# Editing a minibinder against 2-amino-4-hydroxy-6-hydroxymethyldihydropteridine diphosphokinase

The target is 2-amino-4-hydroxy-6-hydroxymethyldihydropteridine diphosphokinase from Xylanibacter rodentium.

Target sequence: MATISRQSPQKVIMALGTNTGQNANISLALNRLGNIITDMKCSRKMWTEPIGMKSGTNSTDEKFLNILVSGHCSATHECLREILKNIEIECGRTDASKSEGIIPMDIDVLKYGDNTEHVEDWQRDYIKILIKEI

Starting binder: QPPPEVEYTKGFKNFSEEEKERIAKEVIKILEKKVGDLTAAKIFLLQGKPGSKNITLNIAARNKKGEDYYAVFKNGELKKIKKLKKQ

The predicted pose of the binder on its target:
Amino acid sequence: MATISRQSPQKVIMALGTNTGQNANISLALNRLGNIITDMKCSRKMWTEPIGMKSGTNSTDEKFLNILVSGHCSATHECLREILKNIEIECGRTDASKSEGIIPMDIDVLKYGDNTEHVEDWQRDYIKILIKEI
Amino acid sequence: QPPPEVEYTKGFKNFSEEEKERIAKEVIKILEKKVGDLTAAKIFLLQGKPGSKNITLNIAARNKKGEDYYAVFKNGELKKIKKLKKQ
């Protein structure tokens, strides 16, 4: 039997962030993740200012809404990344949106099993706060 | 040719066995035309309810050559297929 389809569930931690359609896109992404992540826990949602982006409008549409998600995933790491890419596209990611600083959904895998990624992001204040809730 | 072993993820919890088998047969038939006979498949339900036409599946599959594939089906149509590297 192929290990890709029979892998034991791995502990995962993901960070979701979006600066457009924020509540709708978070809800959509969480719905999709809820179908594949077992024992899923979510932090509260948290607004942050855009990193490296101009904040001249000060509208909520330009701020990021963030949430952390933990649980277990039976997809391999590579398969999970492909699934997450498709969720991002479903929320509206395009080459054009990225070039304009419009982020309908970014899903970063912070932890997959024993692998810890995005080490610099773990240092951010909102990650430190939200990680305690999952 | 014996059918592949199929695993369904938690998103299918409210689907009948008959409906799950129908869905699997449709997607496996299409995948086997593309990548040869399968030995295993895991079917992730990303979107859909029992009886709905609006169904999105992500599939991890292995063929008899031991090659692993990732595929996306939307409403019964194959939208993406990619050979995966083993970890």

All structures and binding effects here are computed predictions, not laboratory measurements.

## K to F at position 10

Changing K to F at binder position 10 is predicted to be strongly deleterious. In its loop, K10 hydrogen-bonds to the target's G34 backbone and rests against N35 and T38. The mutant has no reliably modelled complex, so one can only infer that a purely nonpolar ring suits this polar spot poorly.

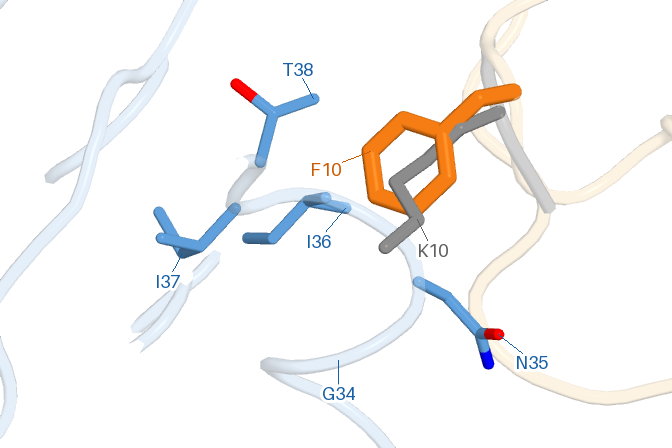
K to F at position 10 near target G34 to T38, with the old side chain gray, the new one orange and target residues blue. Dashes in these pictures mark polar contacts in a single prediction; the text follows the consensus of the predictions, so the two can differ.

## G to S at position 11, K to Q at position 42

Together, G to S at position 11 and K to Q at position 42 are predicted to boost binding greatly, making this mutant the current lead. Like G11, S11 hydrogen-bonds to the target's N35 backbone, but it also packs against that residue. On the first strand, Q42 keeps K42's bond to the target's S74 backbone and trades contacts with S5 and the S74 side chain for packing and a backbone bond at I4. Binder K10 loses its hold on G34 and N35. Neither edit can be credited alone.

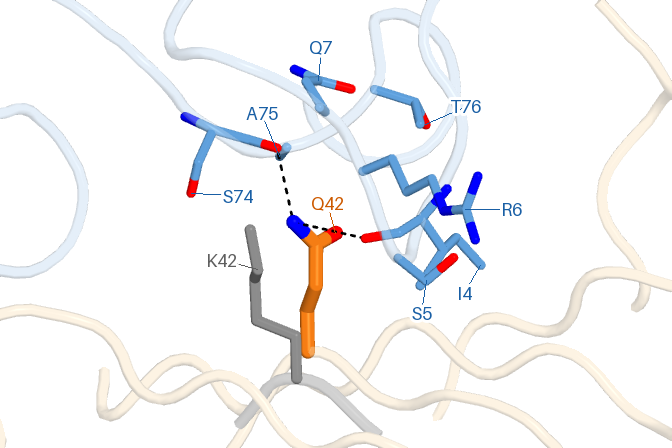
K to Q at position 42, with target I4 to Q7 and S74 to T76.

## L to H at position 45, N to A at position 58

Predicted binding is sharply reduced by L to H at position 45 with N to A at position 58. Either residue at 45 only grazes target N35, while A58, on the second strand, gives up most of N58's packing against target I83. Binder F44 gains contact with C79, but L46 loses R32 and I36. Looser packing is a plausible cause, though either edit could be responsible.

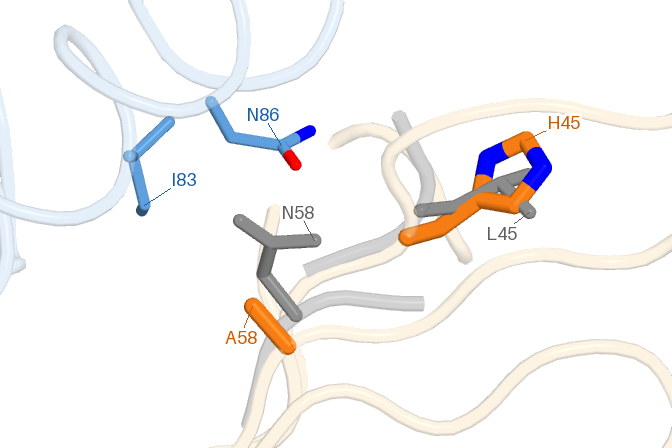
N to A at position 58 and L to H at position 45, with target I83 and N86.

## L to Q at position 46

L to Q at position 46 is predicted to diminish binding. This first-strand residue keeps its contacts with target R32 and N35 and adds hydrogen bonds to N86 and E90, but no longer packs against I36. Binder N58 gains a bond to N86, while S11 loses its bond to N35. The new polar contacts apparently fail to repay those losses.

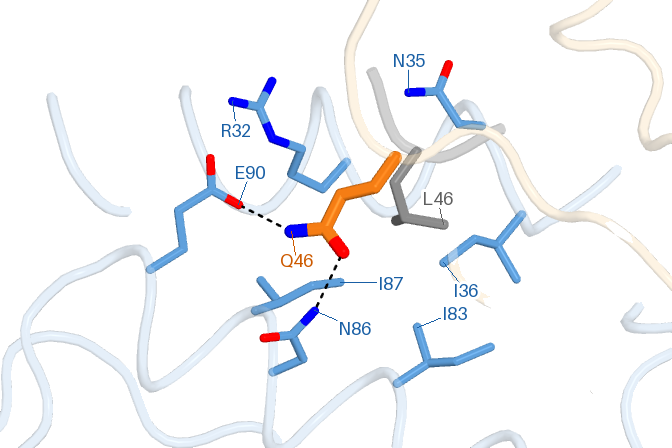
L to Q at position 46, with target R32, N35, I36, N86 and E90.

## Q to L at position 42

A large drop in binding is predicted for Q to L at position 42. Leucine cannot replace the amide's hydrogen bonds to the target backbone at I4 and S74, and it hardly reaches I4. The binder's S11 bond to N35 and L46 contact with I36 also disappear, suggesting that Q42 helps seat the wider interface.

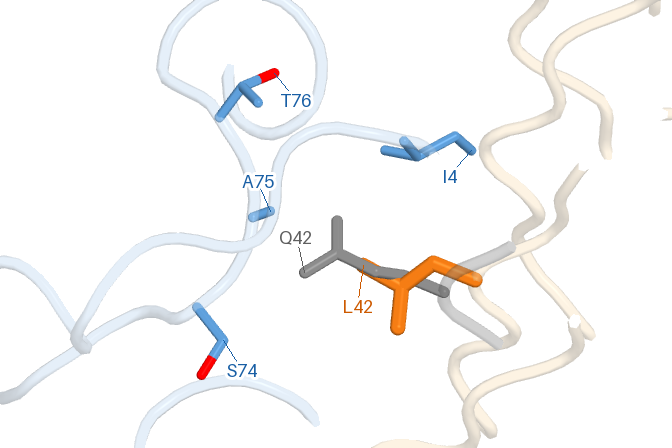
Q to L at position 42, with target I4 and S74 to T76.

## E to A at position 7, F to V at position 44

Combining E to A at position 7 with F to V at position 44 is predicted to be highly deleterious, and no dependable binding pose emerges. In the current lead, loop residue E7 only brushes target I4 and S74, whereas F44, on the first strand, lies against I36, A75 and I83. Valine may be too small for that hydrophobic patch, but this mutant cannot separate the edits.

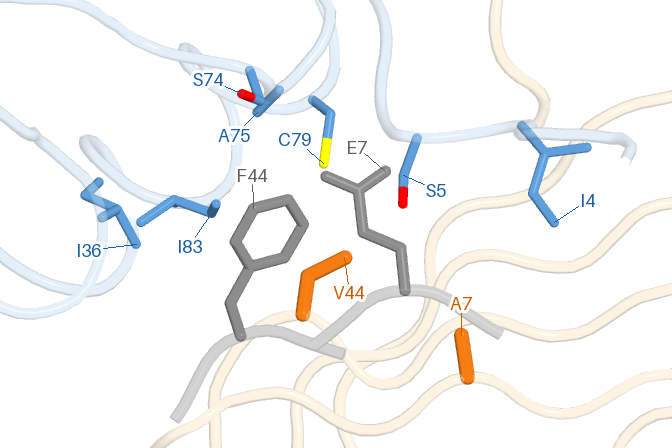
F to V at position 44 and E to A at position 7, with target I4, I36, S74, A75 and I83.

## L to W at position 46, L to K at position 84

L to W at position 46 plus L to K at position 84 is predicted to diminish binding severely, leaving the binder's placement uncertain. Tryptophan may crowd the space L46 fills beside target R32 and I36. Lysine puts a charge where loop residue L84 meets target C79. Either could explain the result.

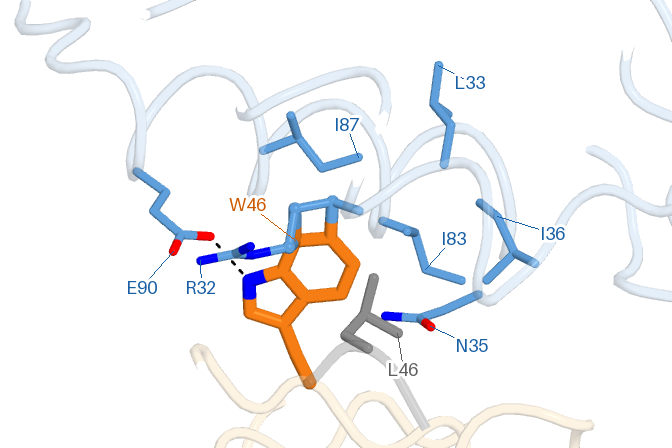
L to W at position 46, with target R32, N35, I36 and I87.

## N to M at position 58

With N to M at position 58, predicted binding is greatly reduced. Methionine still packs against target I83 and also reaches N86, so the contacts do not explain the loss.

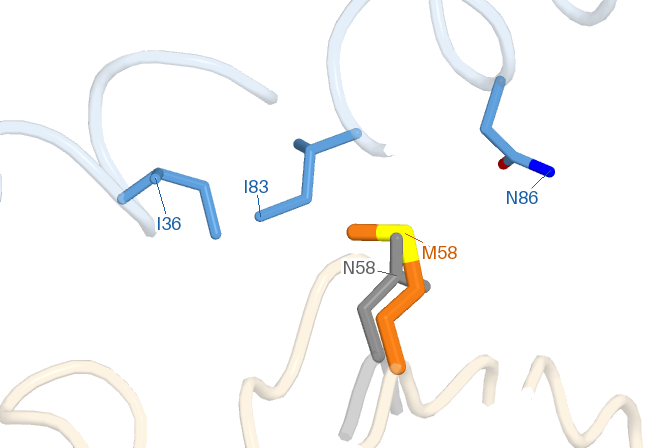
N to M at position 58, with target I36, I83 and N86.

## E to Q at position 7

E to Q at position 7 is predicted to be neutral and is not kept. Glutamine skims target S5 and R6 as well as I4 and S74, but grips none of them. The charge here seems dispensable.

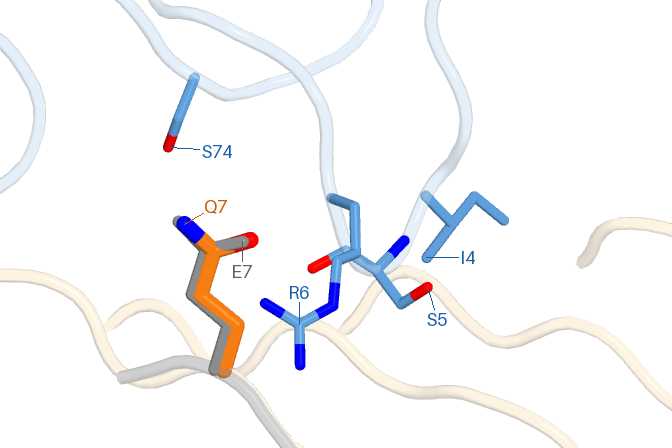
E to Q at position 7, with target I4, S5, R6 and S74.

## Q to I at position 42

Q to I at position 42 is predicted to be strongly deleterious. Isoleucine packs against target I4 but forfeits the backbone hydrogen bonds, and binder L46 loses contact with R32. Taken with the leucine result, this suggests that hydrophobic bulk cannot substitute for hydrogen bonding here.

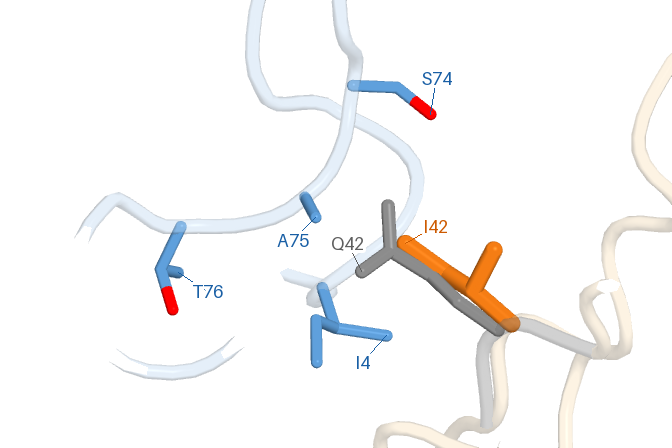
Q to I at position 42, with target I4 and S74 to T76.

## A to S at position 40

Predicted binding is essentially unchanged by A to S at position 40, so alanine stays. Both first-strand residues sit at the fringe of target I4 and S5. Binder Q42 gains a bond to S74 while it and A60 lose packing against I4, changes that may cancel.

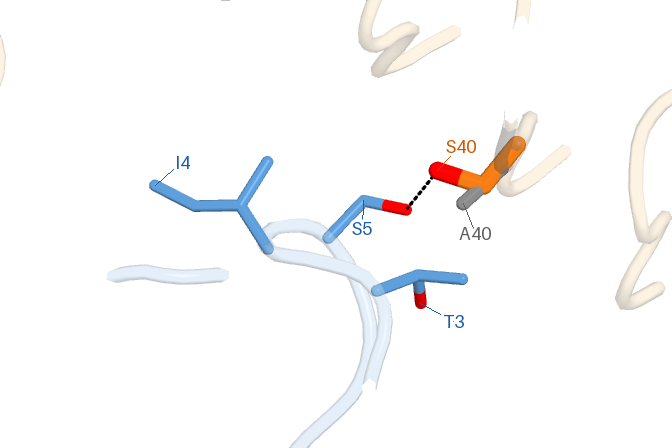
A to S at position 40, with target T3, I4 and S5.

## K to R at position 85

K to R at position 85 is predicted to be neutral, and the current lead stands. In this loop, arginine turns a glancing contact with target E78 into a salt bridge, but also approaches the target's positive R81. Repulsion may offset the attraction.

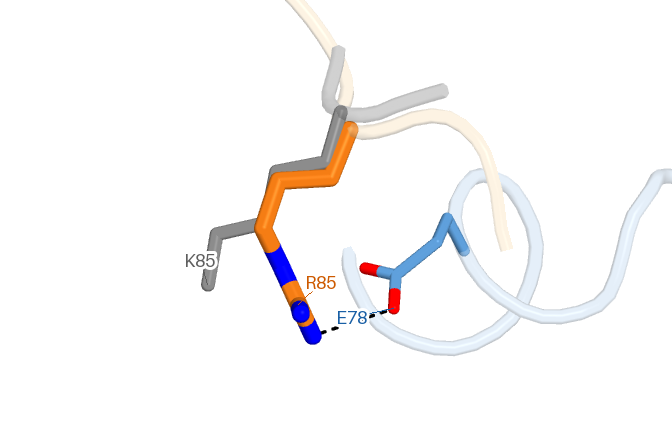
K to R at position 85, with target E78.

## T to S at position 9

T to S at position 9 is predicted to be beneficial, and this mutant becomes the current lead. Both loop residues make only marginal contact with target N35, so the contacts offer no explanation for the gain.

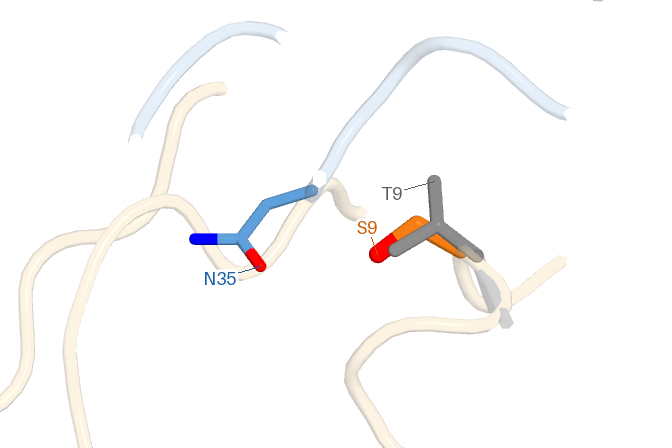
T to S at position 9, with target N35.

## Y to F at position 70

Y to F at position 70 leaves predicted binding about the same and is not carried forward. The third-strand ring stays against target E82 and I83 and picks up C79, but without the hydroxyl it loses its hydrogen bond to N86. Binder N58 bonds to N86 instead, which may compensate.

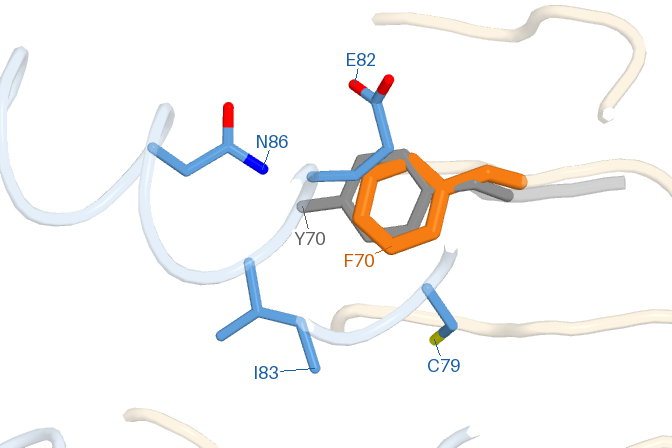
Y to F at position 70, with target C79, E82, I83 and N86.

## K to H at position 10

Predicted binding is improved by K to H at position 10, which joins the current lead. By this stage K10 packs only against target T38. Histidine restores the hydrogen bond to the G34 backbone and lies along N35, I36, I37 and T38. Unlike phenylalanine, it offers a ring that can also hydrogen-bond, which plausibly explains their opposite outcomes.

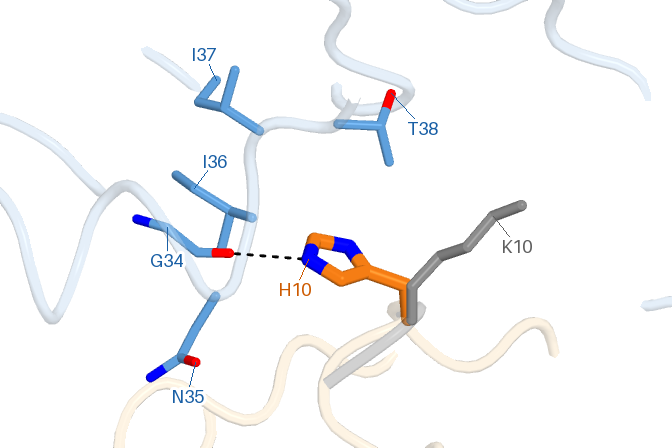
K to H at position 10, with target G34 to T38.

## E to A at position 7

On its own, E to A at position 7 is predicted to be neutral and is not adopted. E7 now hydrogen-bonds to target S74, and alanine swaps that for packing against S5. This tolerance points to F to V at position 44 as the damaging edit in the earlier pair, although the background has since changed.

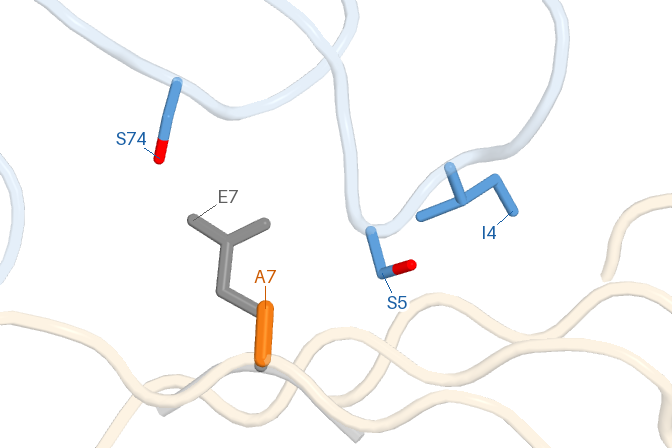
E to A at position 7, with target I4, S5 and S74.

## L to E at position 46

L to E at position 46 is predicted to diminish binding sharply. Glutamate keeps the contacts with target R32 and N35 but, like glutamine, loses I36. It also brings a negative charge near target E90, which may be why it fares worse than glutamine did. Binder E7, H10 and L84 lose contacts too.

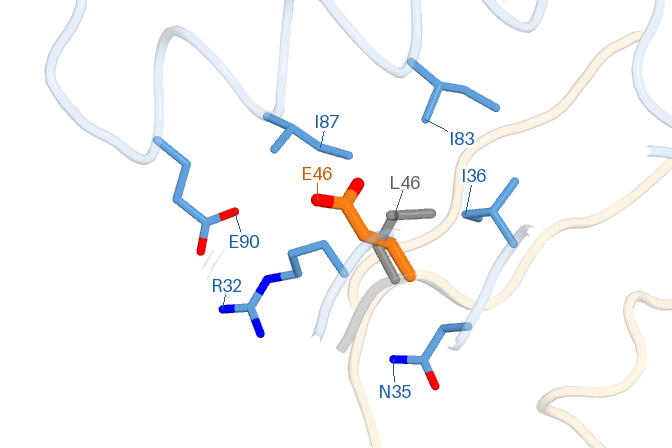
L to E at position 46, with target R32, N35, I36 and E90.

## What the predictions favor

The best design carries T to S at position 9, K to H at position 10, G to S at position 11 and K to Q at position 42. Its modelled interface is confident, and its predicted binding is far better than the starting binder's.

Final binder: QPPPEVEYSHSFKNFSEEEKERIAKEVIKILEKKVGDLTAAQIFLLQGKPGSKNITLNIAARNKKGEDYYAVFKNGELKKIKKLKKQ

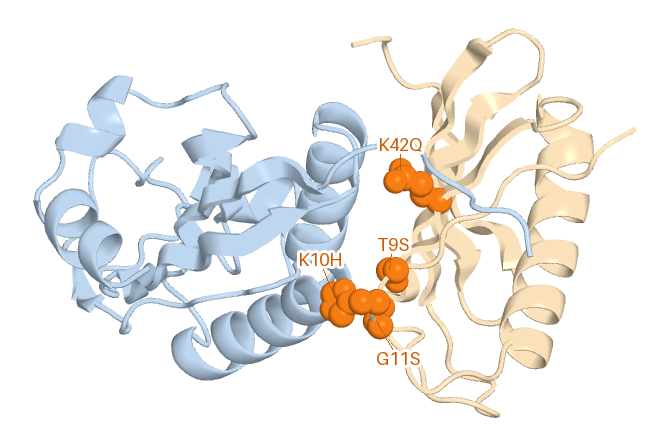
The final complex, with the target pale blue, the binder pale orange and side chains that differ from the start as orange spheres.

The predictions favor a hydrophobic center flanked by hydrogen bonds to the target's backbone. At the center, binder F44 covers target I36, A75 and I83, and L46 meets R32 and I36. On one flank, binder H10 and S11 bond to target G34 and N35, with serine preferred at neighboring position 9. On the other, Q42 bonds to S74. Binder N58 is best left against target I83, and either Y or F serves at position 70. Salt bridges from binder E5 to target R6, and from binder K80 and K82 to target E82, persist but are untested.

Positions 7, 40 and 85 tolerate the edits tried without predicted gain. The predictions argue against purely nonpolar side chains at 10 and 42, polar or acidic ones at 46, methionine at 58 and, less directly, a smaller side chain at 44.